The starting design is a 113-residue nanobody modelled against the UPF0122 protein E7391_09355 from Eubacteriales. Whether a change raises or lowers binding is a computed prediction, as is every structure, and none of it is confirmed by measurement.

Target sequence: MNKVKNLKISYLLDFYKNILPEKQYNALDLYYNEDLSLAEIASEVGITRQGVRDSIKRGESELLKLEEKLMLMKKLESIEEKVNDIKEALKSEDLNLVMQKIDITLDEIYK

Starting nanobody: QVQLVESGGGLVQPGRSLRLSCAASGYISRLSVLAWYRQAPGKQRELVASIRGSGITNYADSVKGRFTISRDNGKNTVYLQMNSLKPEDTAVYYCNVPFKDYWGQGTQVTVSS

Modelled complex:
Amino acid sequence: MNKVKNLKISYLLDFYKNILPEKQYNALDLYYNEDLSLAEIASEVGITRQGVRDSIKRGESELLKLEEKLMLMKKLESIEEKVNDIKEALKSEDLNLVMQKIDITLDEIYK
Amino acid sequence: QVQLVESGGGLVQPGRSLRLSCAASGYISRLSVLAWYRQAPGKQRELVASIRGSGITNYADSVKGRFTISRDNGKNTVYLQMNSLKPEDTAVYYCNVPFKDYWGQGTQVTVSS
Repeated sequence: MNKVKNLKISYLLDFYKNILPEKQYNALDLYYNEDLSLAEIASEVGITRQGVRDSIKRGESELLKLEEKLMLMKKLESIEEKVNDIKEALKSEDLNLVMQKIDITLDEIYK
Repeated sequence: QVQLVESGGGLVQPGRSLRLSCAASGYISRLSVLAWYRQAPGKQRELVASIRGSGITNYADSVKGRFTISRDNGKNTVYLQMNSLKPEDTAVYYCNVPFKDYWGQGTQVTVSS
């Protein structure tokens, strides 16, 4: 069976894994990180496939809610982009431009 | 705007290997997911493999154990090593940066005896 796992959830899991309740994290870890099928997880944990699916869906919903409220993934991406802008500005040797880009990055951090 | 260019496709016999490359014209976030998709004639485009910023990979069941995705952030490049190729792997392969909607034009892989 050629299943396609949710890329957005996979991405969010990297940012929020330490916040999730253990039960939800364990199901997501087996599914997204160990890349197991629902059947393999059910056999491993000793519950039904529907129980595994329900645990995964609940964990997925929590990840989406966390990003909606905290915006951690989005904020880290924005900071990374601004740090890259600093690195590019260094090539110009214009110290005023470099300082401007640093201030912009600090503003993003404090926002 | 980042441009993606796939390369490394071709015509090969079953059981052989190919390595696909996807070069980006600009910076690709180290945090982003990078992915390979494929589209066979008459079929919908399907996810083949993905690699997260953490290095964790996921594969379609049909390629697991045969294909390996990797990334080189220093070169803004993602790779797909395809071993033990089968006729059903015949498709146009696309690299993609999910959530940024960056797509390449694709590279043809044909596996035929």

Numbering runs sequentially along each chain, without an antibody scheme. The nanobody sits on a mostly helical surface. In CDR1, Tyr27, Ser29 and the backbone of Arg30 hydrogen bond to the target's Glu80, while Leu31 rests against target Phe15, Leu76, Glu77 and Glu80. CDR2 and framework Lys64 meet the target's Ser10, Asp14, Tyr32, Asn33 and Asp35. Framework Leu47 and the CDR3 residues Pro98 and Phe99 gather around target Leu7.

The first variant changes Ser29 to Asp and Arg30 to Glu in CDR1. Computed binding goes down sharply, and no reliable pose emerges. Both original residues hydrogen bond to target Glu80, and placing two carboxylates beside that acid plausibly causes repulsion.

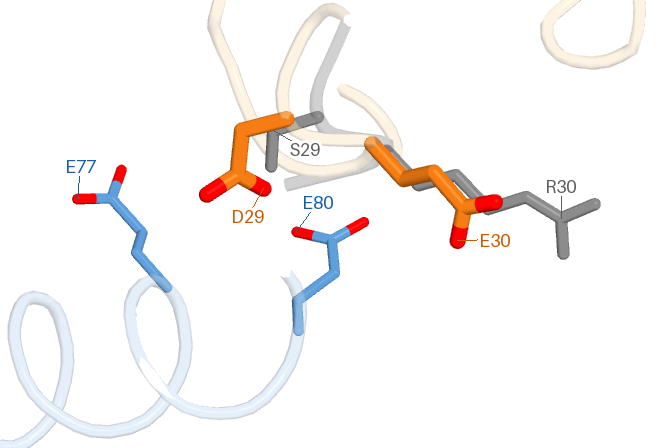
Ser29 to Asp and Arg30 to Glu, overlaid on the earlier pose near target Glu77 and Glu80, with old side chains gray, new ones orange and target residues blue. Here and below, any dashes link polar atoms that lie close in one sampled model; the text counts only contacts that most of the models share.

Changing Arg30 to Lys, Leu31 to Thr and Gly53 to Asn makes the modelled interaction much weaker. The placement is uncertain, leaving only the old contacts to interpret. Lys keeps the charge, and Gly53 only grazes target Asp14. Thr, shorter and more polar than Leu, may cover target Phe15 and Leu76 poorly, though the three effects cannot be separated.

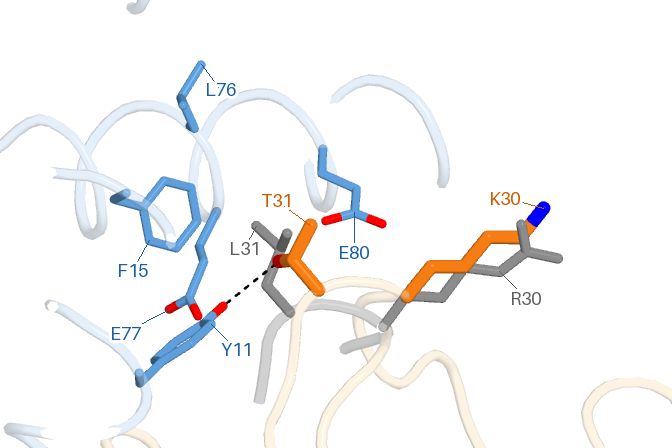
Leu31 to Thr and Arg30 to Lys, with target Tyr11, Phe15, Leu76, Glu77 and Glu80.

A variant with Arg30 to Ser, Val33 to Ile and Asn58 to His underperforms in silico and yields no dependable pose. In the starting design, the Arg30 backbone bonds to target Glu80, Val33 lies against Tyr11, and Asn58 bonds to the Tyr32 backbone and Asp35. These contacts do not reveal which change is responsible.

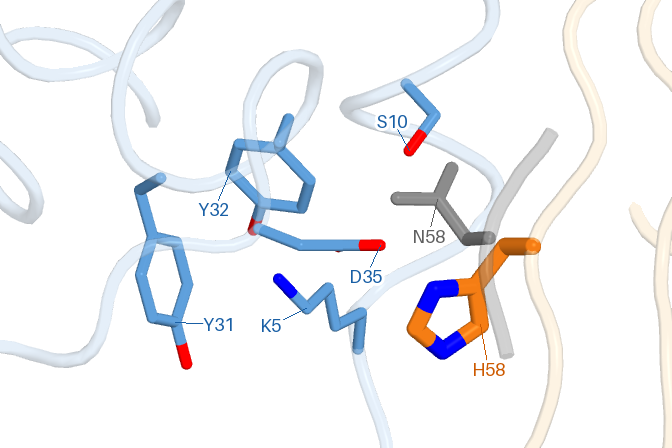
Asn58 to His, with target Lys5, Ser10, Tyr32 and Asp35.

With Arg52 to Thr alone, in CDR2, computed binding falls steeply. Arg52 forms a salt bridge with target Asp14 and hydrogen bonds to Asn33 and the Ser10 backbone. Thr has neither the charge nor the reach for this network, which probably explains why the nanobody no longer finds a clear position.

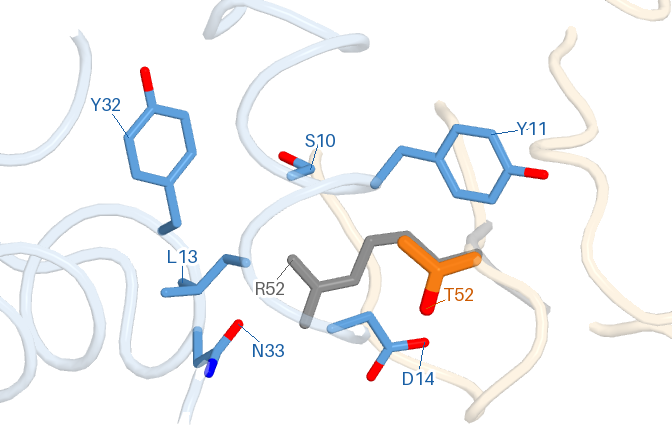
Arg52 to Thr, with target Ser10, Asp14, Tyr32 and Asn33.

Next come Tyr27 to Trp in CDR1 and Ile56 to Met in CDR2. The modelled interaction gets stronger. Trp27 gives up the tyrosine's hydrogen bond to target Glu80 but lies across Glu81 as well as Glu80 and Asn84, so its broader ring may cover more of the helix. Met56 touches target Asn33, as Ile did. Neither change is tested alone, and both enter the working design, the base for further changes.

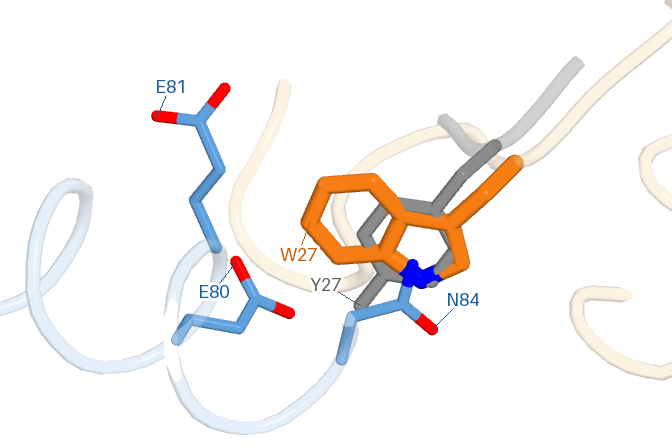
Tyr27 to Trp, with target Glu80, Glu81 and Asn84.

Ser29 to Arg, by itself, underperforms the working design in silico by a wide margin. The serine's hydrogen bond to target Glu80 gives way to an unresolved pose. A positive charge would seem to suit this acidic patch, so the long side chain may simply not fit.

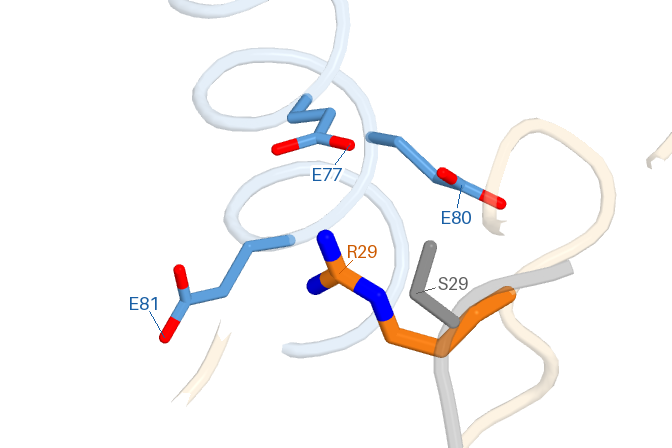
Ser29 to Arg, with target Glu77, Glu80 and Glu81.

When Trp27 goes to Asp, Arg30 to Ala and Ser54 to Tyr, computed binding drops heavily and the docking becomes unreliable. Asp27 trades a large ring for a negative charge beside target Glu80 and Glu81, Ala30 removes a positive charge nearby, and Tyr54 displaces a serine bonded to target Asp14. Any of these could contribute.

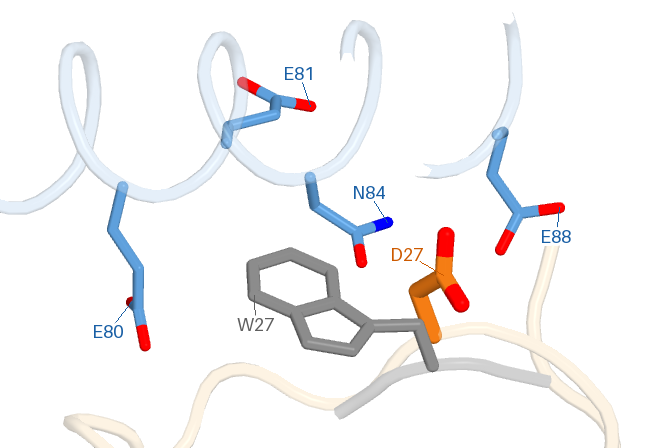
Trp27 to Asp, overlaid on the earlier pose with target Glu80, Glu81, Asn84 and Glu88.

The single CDR2 change Ser54 to Ala leaves the modelled interaction far weaker, without a trustworthy pose. Ala is nearly the size of Ser but lacks its hydroxyl, which points to the hydrogen bond with target Asp14 as an important contact.

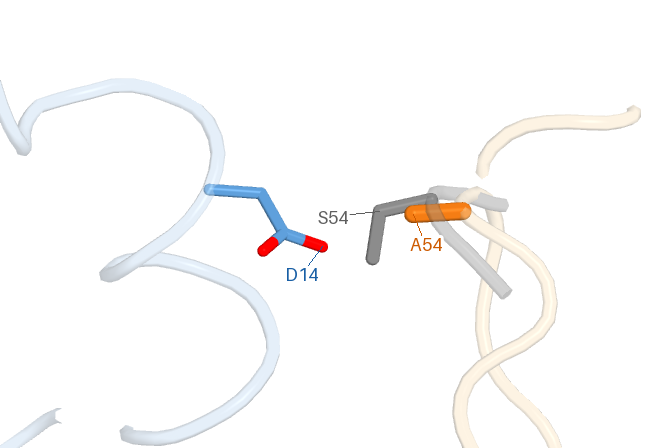
Ser54 to Ala, with target Asp14.

Another variant combines Val33 to Tyr, Ser50 to Val and Tyr59 to His. Computed binding goes down a long way. Tyr33 adds hydrogen bonds to target Ser10, Tyr11 and Asp14, Val50 sits more closely against Leu7, and the nanobody's Lys100 gains a salt bridge to Glu77. However, Arg52 loses its hold on target Ser10, Ser54 loses its bond to Asp14, and His59 lacks the backbone bond that Tyr59 makes to Asp35. The new ring may be crowding CDR2 away from its partners, at a cost the added contacts do not repay.

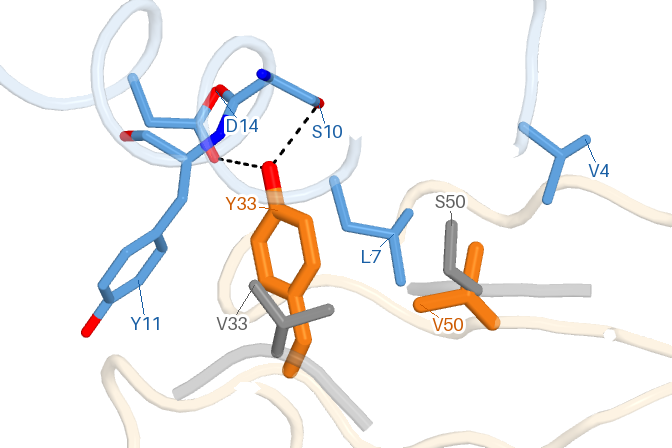
Val33 to Tyr and Ser50 to Val, with target Leu7, Ser10, Tyr11 and Asp14.

Tried alone, Ser54 to Tyr greatly underperforms in silico and has no settled pose. Tyr keeps a hydroxyl but holds it much farther from the backbone. Together with the Ala result, this suggests that target Asp14 needs a small hydrogen bond donor at close range.

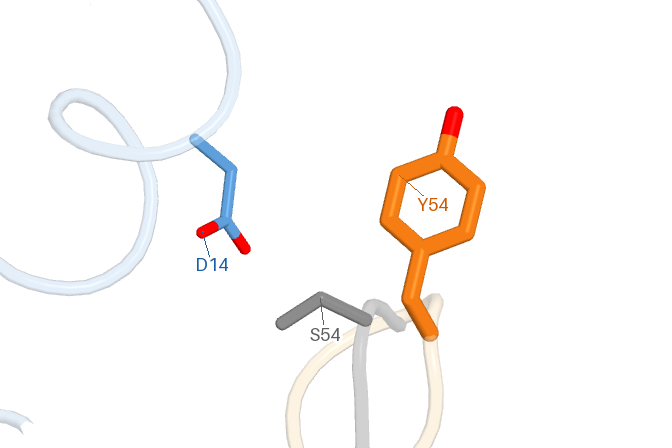
Ser54 to Tyr, with target Asp14.

For Asn58 to Leu in CDR2, computed binding goes up. The asparagine's hydrogen bonds to the target's Tyr32 backbone and Asp35 disappear, and Leu instead nestles against Lys5, Tyr32 and Asp35. Nonpolar contact with the ring and the carbon portions of these residues appears to be worth more than polar bonds that water can also supply. Leu58 joins the working design.

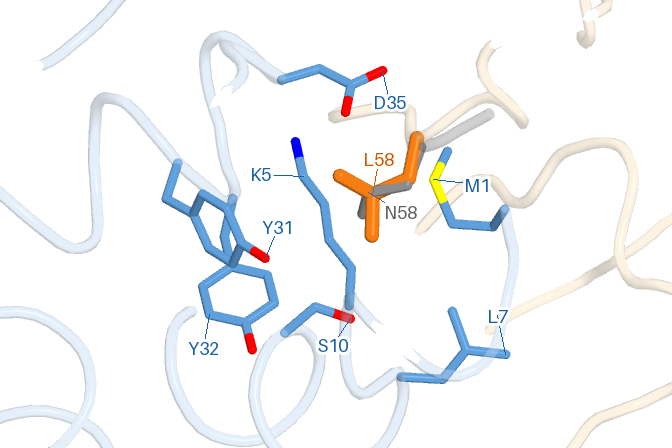
Asn58 to Leu, with target Lys5, Tyr32 and Asp35.

Arg52 to Val, Met56 back to Ile and Leu58 to Trp together weaken the modelled interaction severely. No convincing pose remains. Val cannot reproduce the Arg52 network, which in the working design also reaches the target's Tyr32 backbone. Given the Thr result, that loss could suffice, so little can be inferred about Ile56 or Trp58.

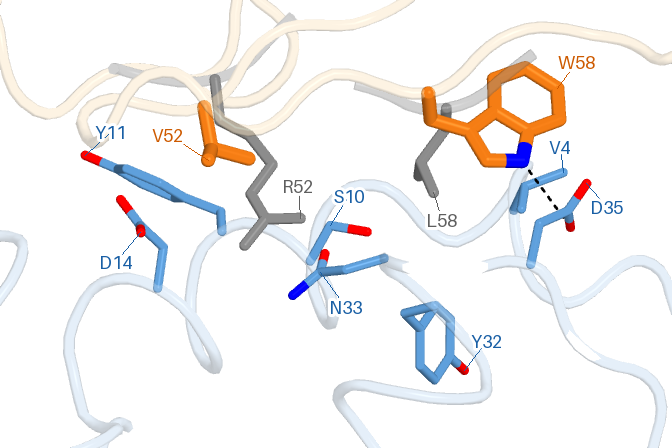
Arg52 to Val and Leu58 to Trp, with target Ser10, Asp14, Tyr32, Asn33 and Asp35.

With Ser29 to Phe, Leu31 to Phe and Ser50 to Tyr, computed binding is far lower and the placement is doubtful. The original side chains already touch the target: Ser29 at Glu80, Leu31 around Phe15 and Leu76, and Ser50 at Leu7. Three aromatic rings may be more than these spaces can hold.

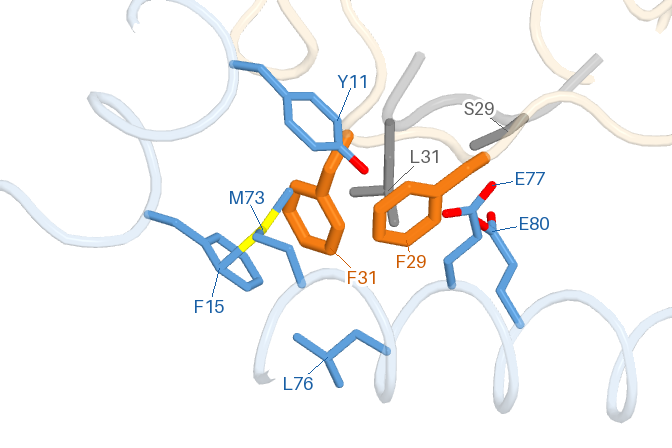
Leu31 to Phe and Ser29 to Phe, with target Phe15, Leu76, Glu77 and Glu80.

A variant carrying Trp27 to Ala, Leu31 to Trp and Leu58 to Arg falls well short of the working design in silico, with no credible pose. Ala removes the ring that covers target Glu80, Glu81 and Asn84, Trp may overfill the site by Phe15, and Arg brings a positive charge near Lys5. Their separate costs are unknown.

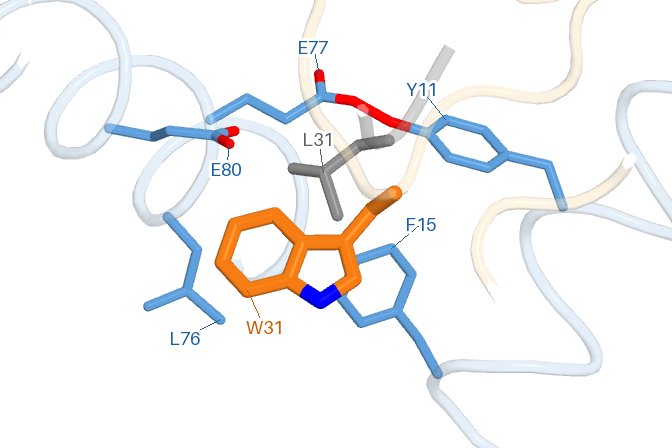
Leu31 to Trp, with target Tyr11, Phe15, Leu76, Glu77 and Glu80.

Within CDR1, Ser29 to Pro, Arg30 to Pro and Val33 to Gln are tried together, and the variant outperforms the working design in silico. Positions 29 and 30 lose their hydrogen bonds to target Glu80, with Pro29 now resting on it and Pro30 only brushing it, but the Leu31 backbone takes up a bond there. Gln33 keeps valine's contact with target Tyr11 and adds hydrogen bonds to Ser10 and the Leu7 backbone. Ser54 gains a backbone bond to Asp14, and the nanobody's Lys64 is no longer close to the like-charged target Lys5. Leu31 does lose touch with Glu77, as does Phe99 with Tyr11. The prolines may stiffen the loop while the slender Gln fits beside CDR2, but none can be credited individually. All three are carried forward.

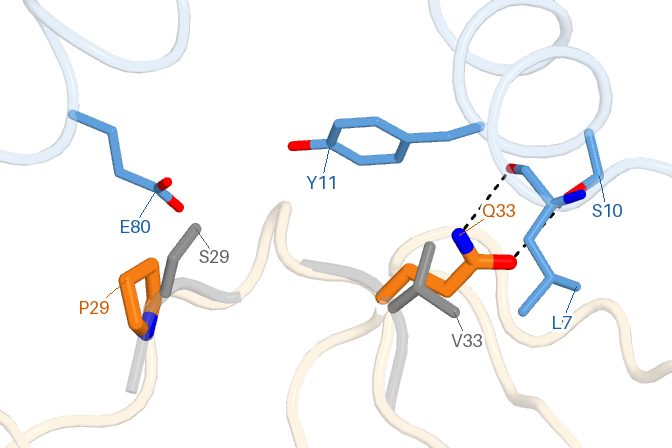
Val33 to Gln and Ser29 to Pro, with target Leu7, Ser10, Tyr11 and Glu80.

Changing Ser32 to Leu, Ser50 to Ala and Arg52 to Ile sends computed binding down markedly and leaves the pose undetermined. Ser32 has only a glancing contact with target Tyr11, and Ser50 lies against Leu7. Ile52 cannot form the salt bridge to Asp14, making it the likeliest cause in light of the other replacements there.

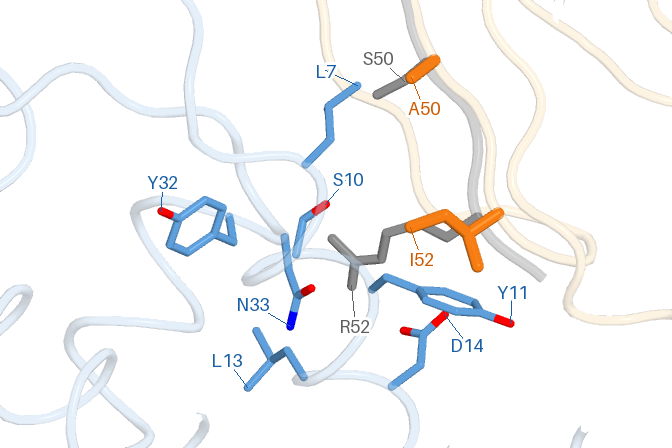
Arg52 to Ile and Ser50 to Ala, overlaid on the earlier pose with target Leu7, Ser10, Asp14, Tyr32 and Asn33.

The best design overall carries Trp27, Pro29, Pro30, Gln33, Met56 and Leu58. Its computed binding is far above that of the starting design, and its interface is predicted with confidence.

Final nanobody: QVQLVESGGGLVQPGRSLRLSCAASGWIPPLSQLAWYRQAPGKQRELVASIRGSGMTLYADSVKGRFTISRDNGKNTVYLQMNSLKPEDTAVYYCNVPFKDYWGQGTQVTVSS

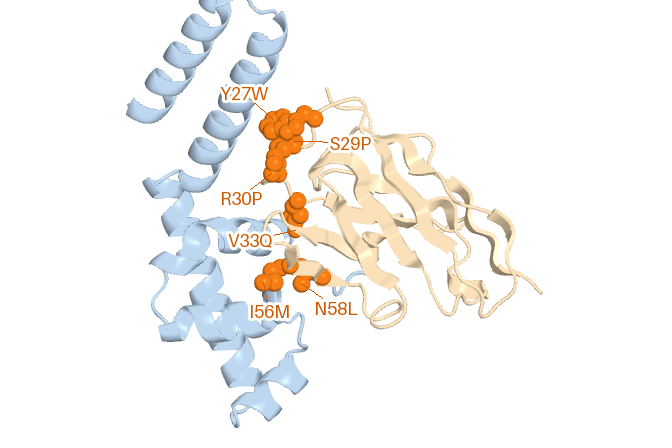
The final complex, with the target pale blue, the nanobody pale orange and side chains that differ from the start as orange spheres.

Against this target, the predictions favor a polar anchor flanked by well-fitted packing. Target Asp14 is best served by the nanobody's long, positive Arg52 and the small hydroxyl of Ser54. Position 58 prefers Leu to Asn against target Lys5, Tyr32 and Asp35, while Leu47, Pro98 and Phe99, never varied, cover target Leu7. With evidence only from combined changes, the predictions also favor a broad ring at 27, prolines at 29 and 30, Leu at 31 against target Phe15 and Leu76, a slim hydrogen bonding side chain at 33, and Met at 56. They argue against replacing Arg52 or Ser54 and against Arg at 29. More tentatively, they disfavor acids facing target Glu80 and large rings at 29, 31, 33 or 50.